Target, a DUF4286 family protein: MFIYNITILIEESIEQEWLSWVKINFIQTVMETGFFQSYQMLQVTDSPNEGLTYCVQFRTNEISSLQSYQSLYAPQIESEQQLAFANQLVTFSSTMKIIDEQ

Starting design, a 69-residue minibinder: SEEEGLTPIGRLAVAAFDQEFKNVEDPAAKKIVEEVRKELVEKLKAGELSPQVTLQKAMNEAFSRLLNQ

The predicted pose of the binder on its target:
């Protein structure tokens, strides 16, 4: 099982608008590509003193699906977040493999 | 401090970096993280690339160096 993790730091002032936008626009659009089976959204509760930190994690059994999403859709879909919230958030993505879970 | 002169978005980028590596406790790994952090701050001040791109490059560099130690 592979996870495409996106860490998103936002300015506090945009939290409510961003939470609505990310659930309605971003997550739905990524899931509609068909490359991921499920997602989970998390807030980091012990983050540093600048902004608010969230993670959105998309799951797939196939690394090739994750790689196809990154090459075919990620540039255009993920750039819409920067356009919608110009200079109010930063993101960092990483690819992970689940090694163990219960 | 070294972070004076950063734009608001630049400070957010540094916070993102700090969040990612906050649980690194090994002294050698901490040294790597601190070195890349200094480079991140310098590049954010230089402004040659957007804060988003600058942050991404710093994250990749830190992960690469941590894996190779």
């Amino acid at each position: 099982m592979f996870i495409y993790n996106i860490t998103i730091l936002i300015e506090e002032s945009i939290e409510q608008e961003w939470l609505s936008w990310v659930k309605i626009n971003f997550i739905q659009t990524v899931m509609e590509t068909g490359f991921f089976q499920s997602y989970q959204m998390l807030q980091v509760t012990d983050s540093p003193n600048e902004g608010l930190t969230y993670c959105v994690q998309f799951r797939t059994n196939e690394i090739s699906s994750l790689q196809s999403y990154q090459s075919l859709y990620a540039p255009q879909i993920e750039s819409e977040q920067q356009l919608a919230f110009a200079n109010q958030l930063v993101t960092f993505s990483s690819t992970m493999k689940i090694i163990d879970e219960q | 401090s070294e972070e004076e002169g950063l734009t608001p978005i630049g400070r957010l980028a540094v916070a993102a970096f700090d969040q990612e590596f906050k649980n690194v406790e090994d002294p050698a790994a901490k040294k790597i993280v601190e070195e890349v952090r200094k480079e991140l701050v310098e590049k954010l001040k230089a402004g040659e690339l957007s804060p988003q791109v600058t942050l991404q490059k710093a994250m990749n560099e830190a992960f690469s160096r941590l894996l190779n130690q």

The target's site has a nonpolar center of strand residues, including Leu9, Val90 and Phe92, bordered by loops carrying Pro48, Glu50 and Asn87. The binder meets it with helices 1 and 3. All structures and binding outcomes here are predictions drawn from a modeled interface, not measurements.

Step 1. L12W/A13F yields a binder predicted to grip the target far less firmly than the starting design. On binder helix 1, Leu12 nestles among target Leu9, Ile10, Glu50, Leu89 and Val90, while Ala13 grazes Val90. The variant has no reliable pose, so crowding by the two rings is only an inference. The start remains the working design.

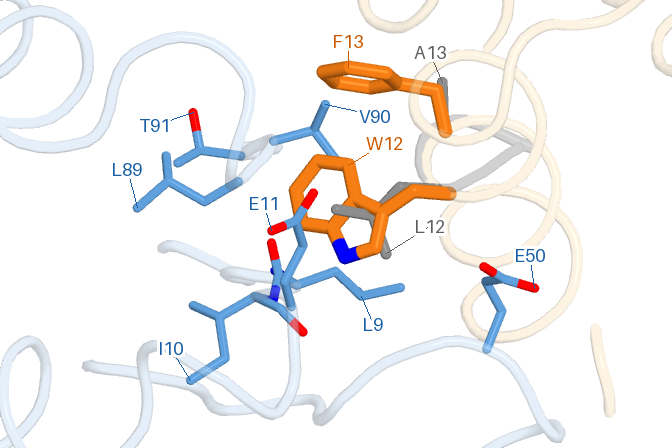
L12W/A13F laid onto the earlier pose near target Leu9, Glu50 and Val90, with old side chains gray, new ones orange and target residues blue. Only one of the repeated predictions is pictured each time, with dashes for its possible hydrogen bonds; the text counts only contacts that most of the models share.

Step 2. With I9N, the binder is expected to bind less tightly. Its Ile9, on helix 1, lies against target Asn87, Gln88, Leu89 and Val90. The variant cannot be placed with confidence, but a polar amide may be a poor substitute for that nonpolar packing. Ile9 stays.

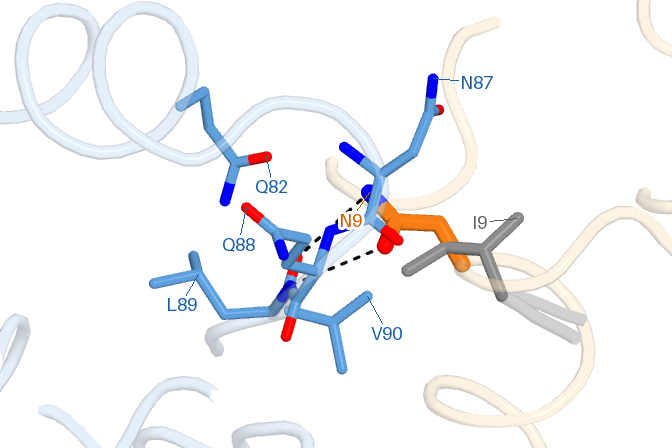
I9N beside target Asn87, Gln88, Leu89 and Val90.

Step 3. With K22H/L55I in place, predicted binding is worse. Lys22, in a binder loop, forms a salt bridge with target Asp46 and a hydrogen bond to its backbone; Leu55 on helix 3 rests on target Val90. The new pose is uncertain. Mostly neutral histidine would likely give up the salt bridge, though either swap could be responsible. Neither is kept.

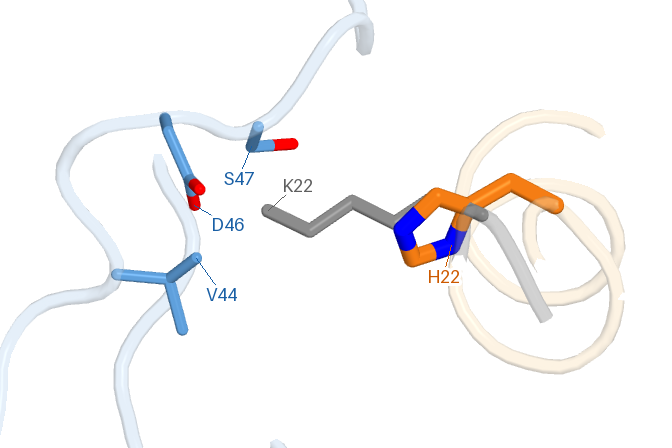
K22H near target Val44, Asp46 and Ser47.

Step 4. Checked computationally, I9R looks like a downgrade and is dropped. A long, charged side chain replaces the isoleucine lying along target Asn87 to Val90, and no dependable pose emerges. Together with I9N, this suggests that the position prefers a nonpolar residue.

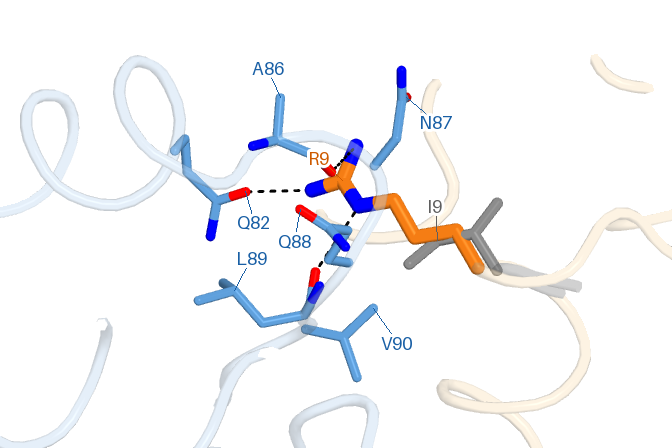
I9R with target Gln82 and the stretch from Ala86 to Val90.

Step 5. M59I yields a binder with a weaker predicted grip than the working design. Met59 on binder helix 3 leans on target Phe92. The variant's contacts are unresolved, but flexible methionine may fit against the ring in a way that beta-branched isoleucine cannot. Met59 stays.

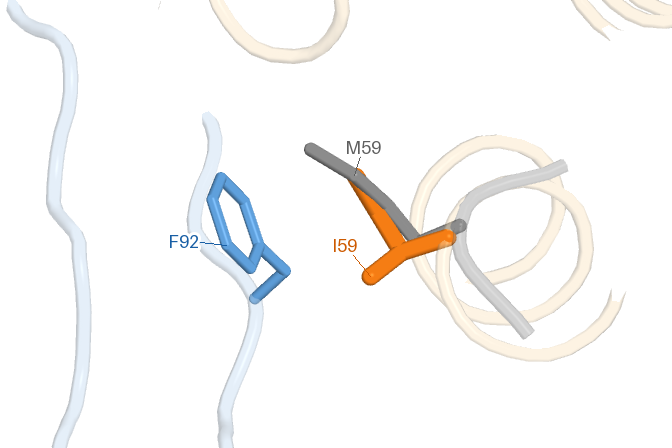
M59I next to target Phe92.

Step 6. With D18T/M59H, the modeled binder appears to bind far less tightly, and the pair is discarded. Asp18 on helix 1 only brushes target Pro48, whereas Met59 sits against target Phe92. Polar histidine beside that ring is a reasonable suspect, but there is no trustworthy pose and neither swap is isolated.

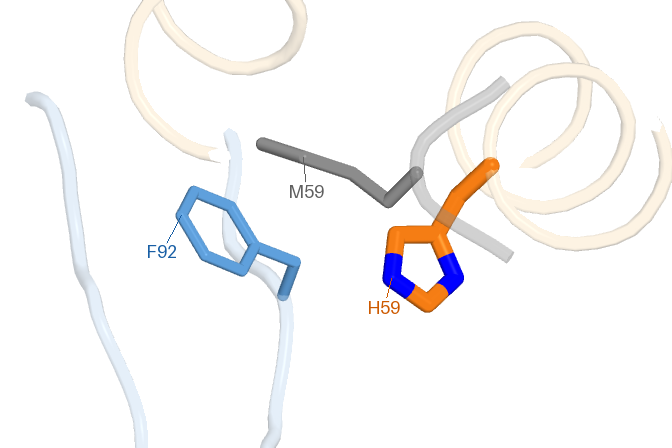
M59H next to target Phe92.

Step 7. Once A15L/D18W is in place, the binder is predicted to bind worse. Ala15 on helix 1 contacts target Glu50, and Asp18 sits at the fringe, by Pro48. Added bulk may crowd this target loop, although the variant's placement is too uncertain to tell. Both swaps are dropped.

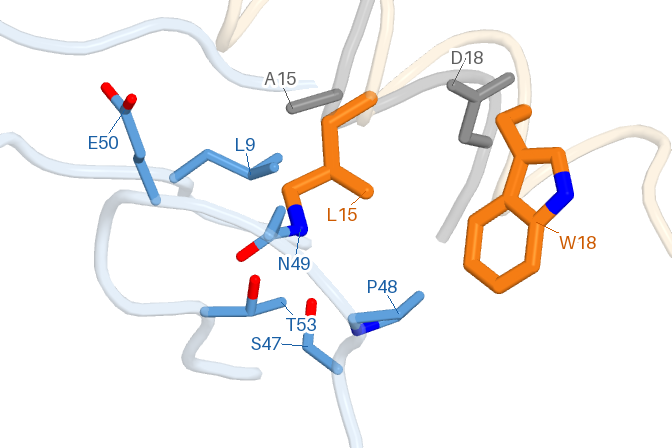
A15L/D18W along the target loop from Ser47 to Glu50.

Step 8. In the model, I9R/E20Q looks like a downgrade and is set aside. Glu20 on binder helix 1 lies against target Phe92; where the new side chains settle is unclear. Since I9R alone is already unfavorable, this says little about removing the charge at position 20.

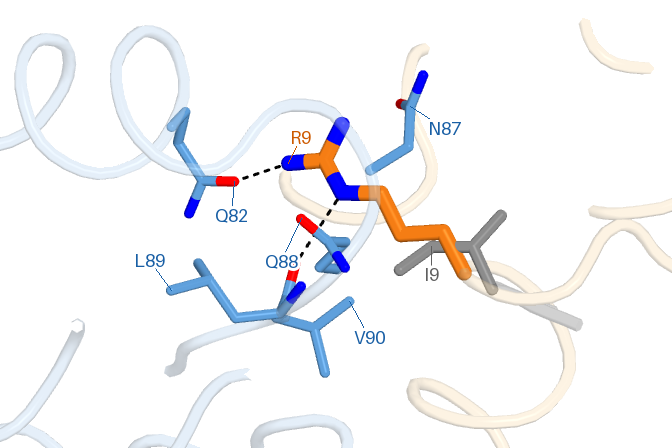
I9R near target Gln82, Asn87 and Val90.

Step 9. I9V/Q56D yields a binder predicted to grip far more firmly, and it becomes the working design. Of isoleucine's four target partners, Val9 keeps only Asn87. On helix 3, Gln56 meets target Phe92, whereas Asp56 merely skims Thr91. Elsewhere, binder Leu12 trades target Leu89 for Glu11, Ala15 gains target Pro48, and Ala16 gains target Phe92. The shorter side chains may let helix 1 settle differently, but neither swap can take the credit alone.

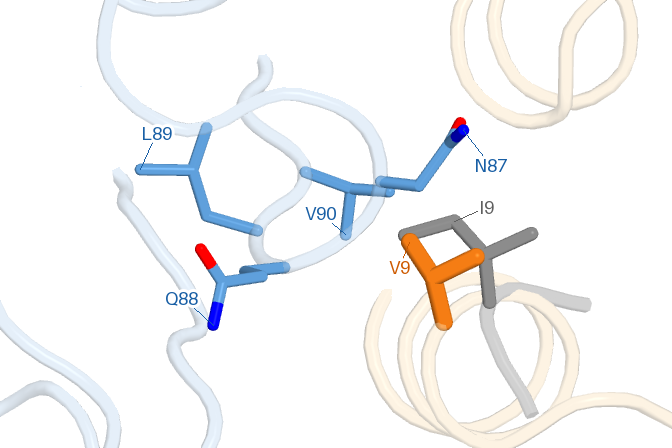
I9V beside target Asn87, Gln88, Leu89 and Val90.

Step 10. With A16G/Q19S, the binder is expected to bind about as tightly, so the working design stands. Its Ala16 packs against target Leu9 and Phe92, which Gly16 hardly reaches. Gln19, also on helix 1, lightly touches target Val44, Ser47, Pro48 and Thr53, while Ser19 has no lasting partner. The contacts do not explain why the lost packing costs so little.

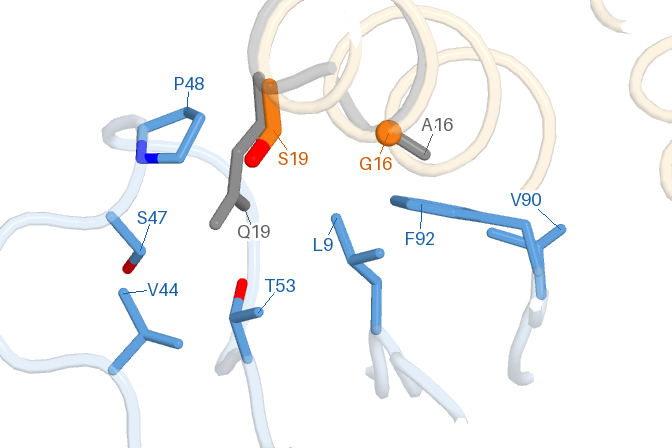
A16G/Q19S near target Leu9, Pro48 and Phe92.

Step 11. With A13R/A15K in place, computed binding is far worse, and neither swap is kept. Binder Ala13 grazes target Val90, and Ala15 sits against target Pro48 and Glu50. Lysine might seem a natural partner for Glu50, yet no convincing pose forms. One or both positions may lack room for a long, charged side chain.

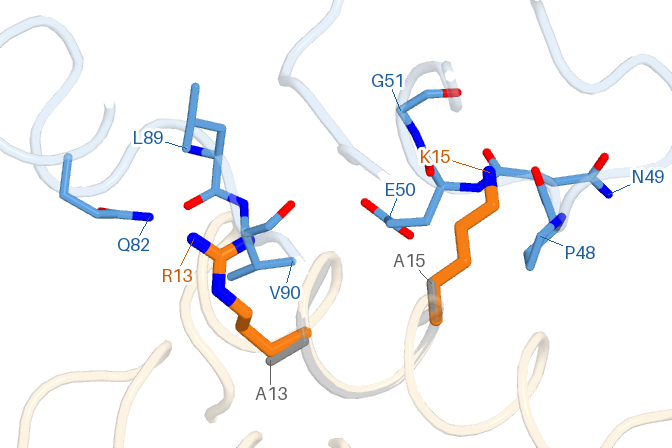
A13R/A15K laid onto the earlier pose near target Pro48, Glu50 and Val90.

Step 12. Checked computationally, Q19L looks like an upgrade and joins the working design. Where binder Gln19 makes only glancing contacts, Leu19 packs against target Pro48 and Phe92. This lone swap likely helps by placing a nonpolar side chain between two nonpolar rings.

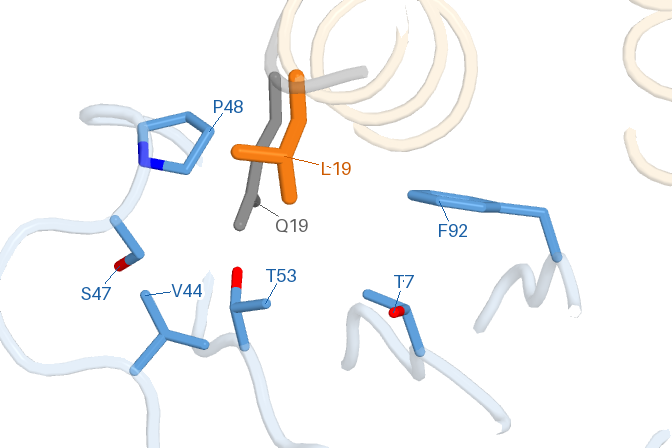
Q19L among target Val44, Pro48 and Phe92.

Step 13. L12W yields a binder with a far weaker predicted grip. Trp12 retains leucine's contacts with target Leu9, Ile10, Glu11 and Glu50, adds Gln88, and hydrogen bonds to the Glu50 backbone. These extra contacts do not account for the loss; perhaps the large ring strains the fit. Leu12 stays.

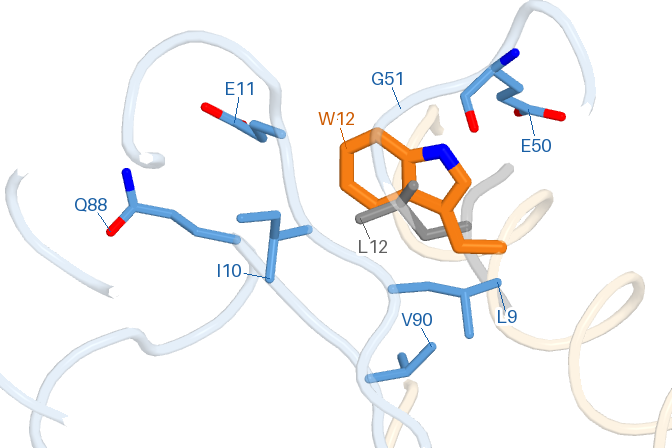
L12W among target Leu9, Ile10, Glu11, Glu50 and Gln88.

Step 14. With A15G/E20R, the modeled binder appears to bind more tightly, and both swaps carry forward. Ala15 rests on target Pro48, while Gly15 just brushes Leu9 and Asn49. Arg20 lies on target Phe92, as glutamate does. Binder Leu19 gains target Leu9 and Asn49, and Leu12 loses target Glu50. Glycine may let the helix approach the loop, and arginine may suit an aromatic neighbor, but their effects cannot be separated.

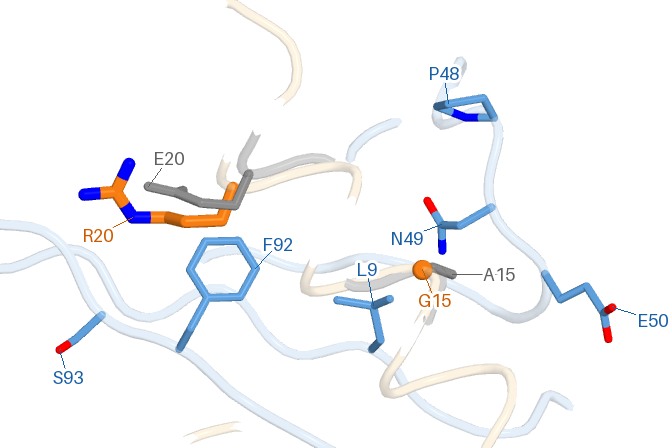
A15G/E20R near target Leu9, Pro48, Asn49 and Phe92.

Step 15. Carrying A13I/L55Y, the binder is predicted to bind far worse, so the pair is dropped. Ile13 presses on target Val90, which alanine scarcely reaches, and Tyr55 adds target Phe92 to leucine's Val90 contact. Binder Pro8 gains target Glu11, while Val9 exchanges target Asn87 for Leu89 and makes a backbone hydrogen bond to Glu11. Binder Ala16, however, loses both Leu9 and Phe92 of the target. The added bulk may tilt helix 1 away from the center.

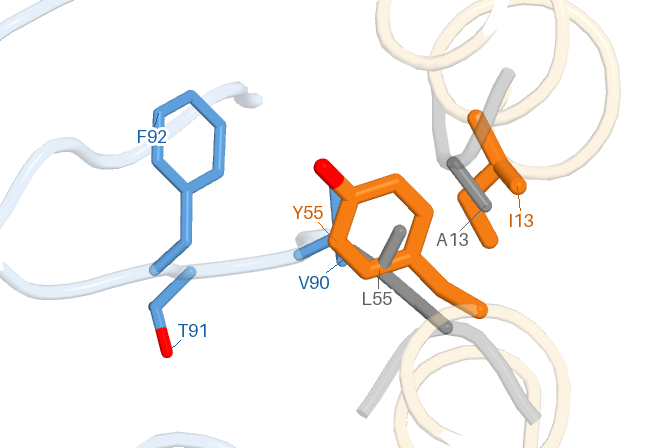
A13I/L55Y beside target Val90, Thr91 and Phe92.

Step 16. In the model, P8Y/Q52S looks like a downgrade and is not kept. On helix 1, Pro8 grazes target Glu11, whereas Tyr8 contacts Glu11 and Gly51 and hydrogen bonds to the Gly51 backbone. On helix 3, Ser52 preserves glutamine's hydrogen bond to target Gln82 but loses the one to the Thr91 backbone, along with packing against Gln82 and Val90. Serine's shorter reach may outweigh anything tyrosine adds, though neither is tested alone.

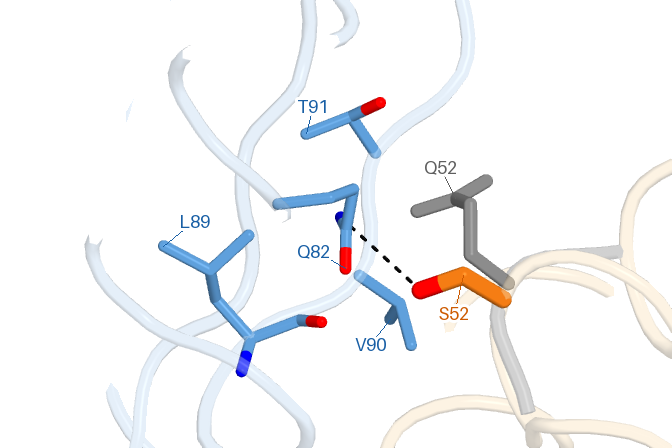
Q52S near target Gln82, Val90 and Thr91.

Step 17. L12S/R20M yields a binder expected to grip far less firmly, leaving the working design unchanged. Leu12 packs against target Leu9, Ile10 and Glu11; Ser12 only skims Leu9, Glu50 and Val90. Met20 keeps arginine's contact with target Phe92. Binder Pro8 and Val9 gain target Glu11 and Leu89, respectively, but Arg11 loses its packing against target Glu50, and Leu19 loses target Leu9 and Pro48. Removing leucine's nonpolar bulk is a plausible cause, though R20M may contribute.

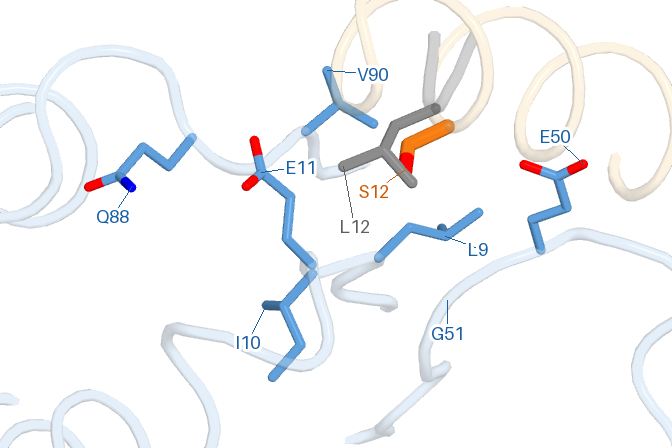
L12S among target Leu9, Ile10, Glu11 and Glu50.

The best design overall comes from step 14. It carries I9V/A15G/Q19L/E20R/Q56D, has a confidently modeled interface, and is predicted to bind far better than the start.

Final design: SEEEGLTPVGRLAVGAFDLRFKNVEDPAAKKIVEEVRKELVEKLKAGELSPQVTLDKAMNEAFSRLLNQ

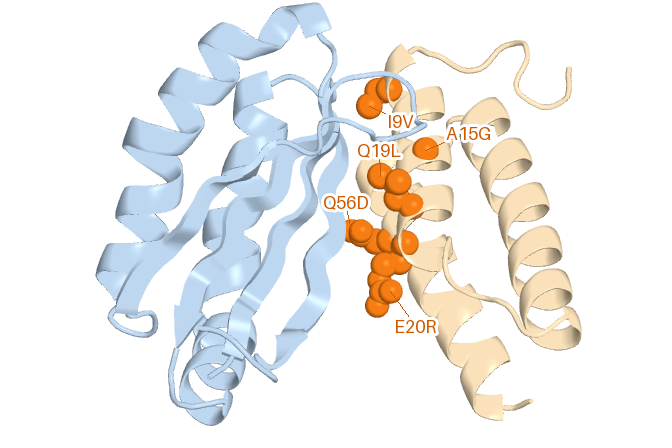
The whole final complex, with the target pale blue, the binder pale orange and side chains that differ from the start as orange spheres.

For this target, the predictions favor moderately sized nonpolar side chains over the strands. Binder Leu12 covers target Leu9, Ile10 and Glu11, and Leu19 links target Leu9 and Phe92 to Pro48 and Asn49. Binder Ala16, Arg20 and Met59 also surround Phe92, while Leu55 covers target Val90. At the edges, the modeled interface uses long polar side chains: binder Gln52 hydrogen bonds to target Gln82 and the Thr91 backbone, and binder Arg11 forms a salt bridge with target Glu50.

On the binder, Val9 with Asp56, and Gly15 with Arg20, are favored as pairs. The predictions argue against polar residues at position 9, tryptophan at 12 and isoleucine at 59. On the weaker evidence of paired swaps, they also discourage enlarging positions 13, 15 or 55, and shrinking 12 or 52 to serine.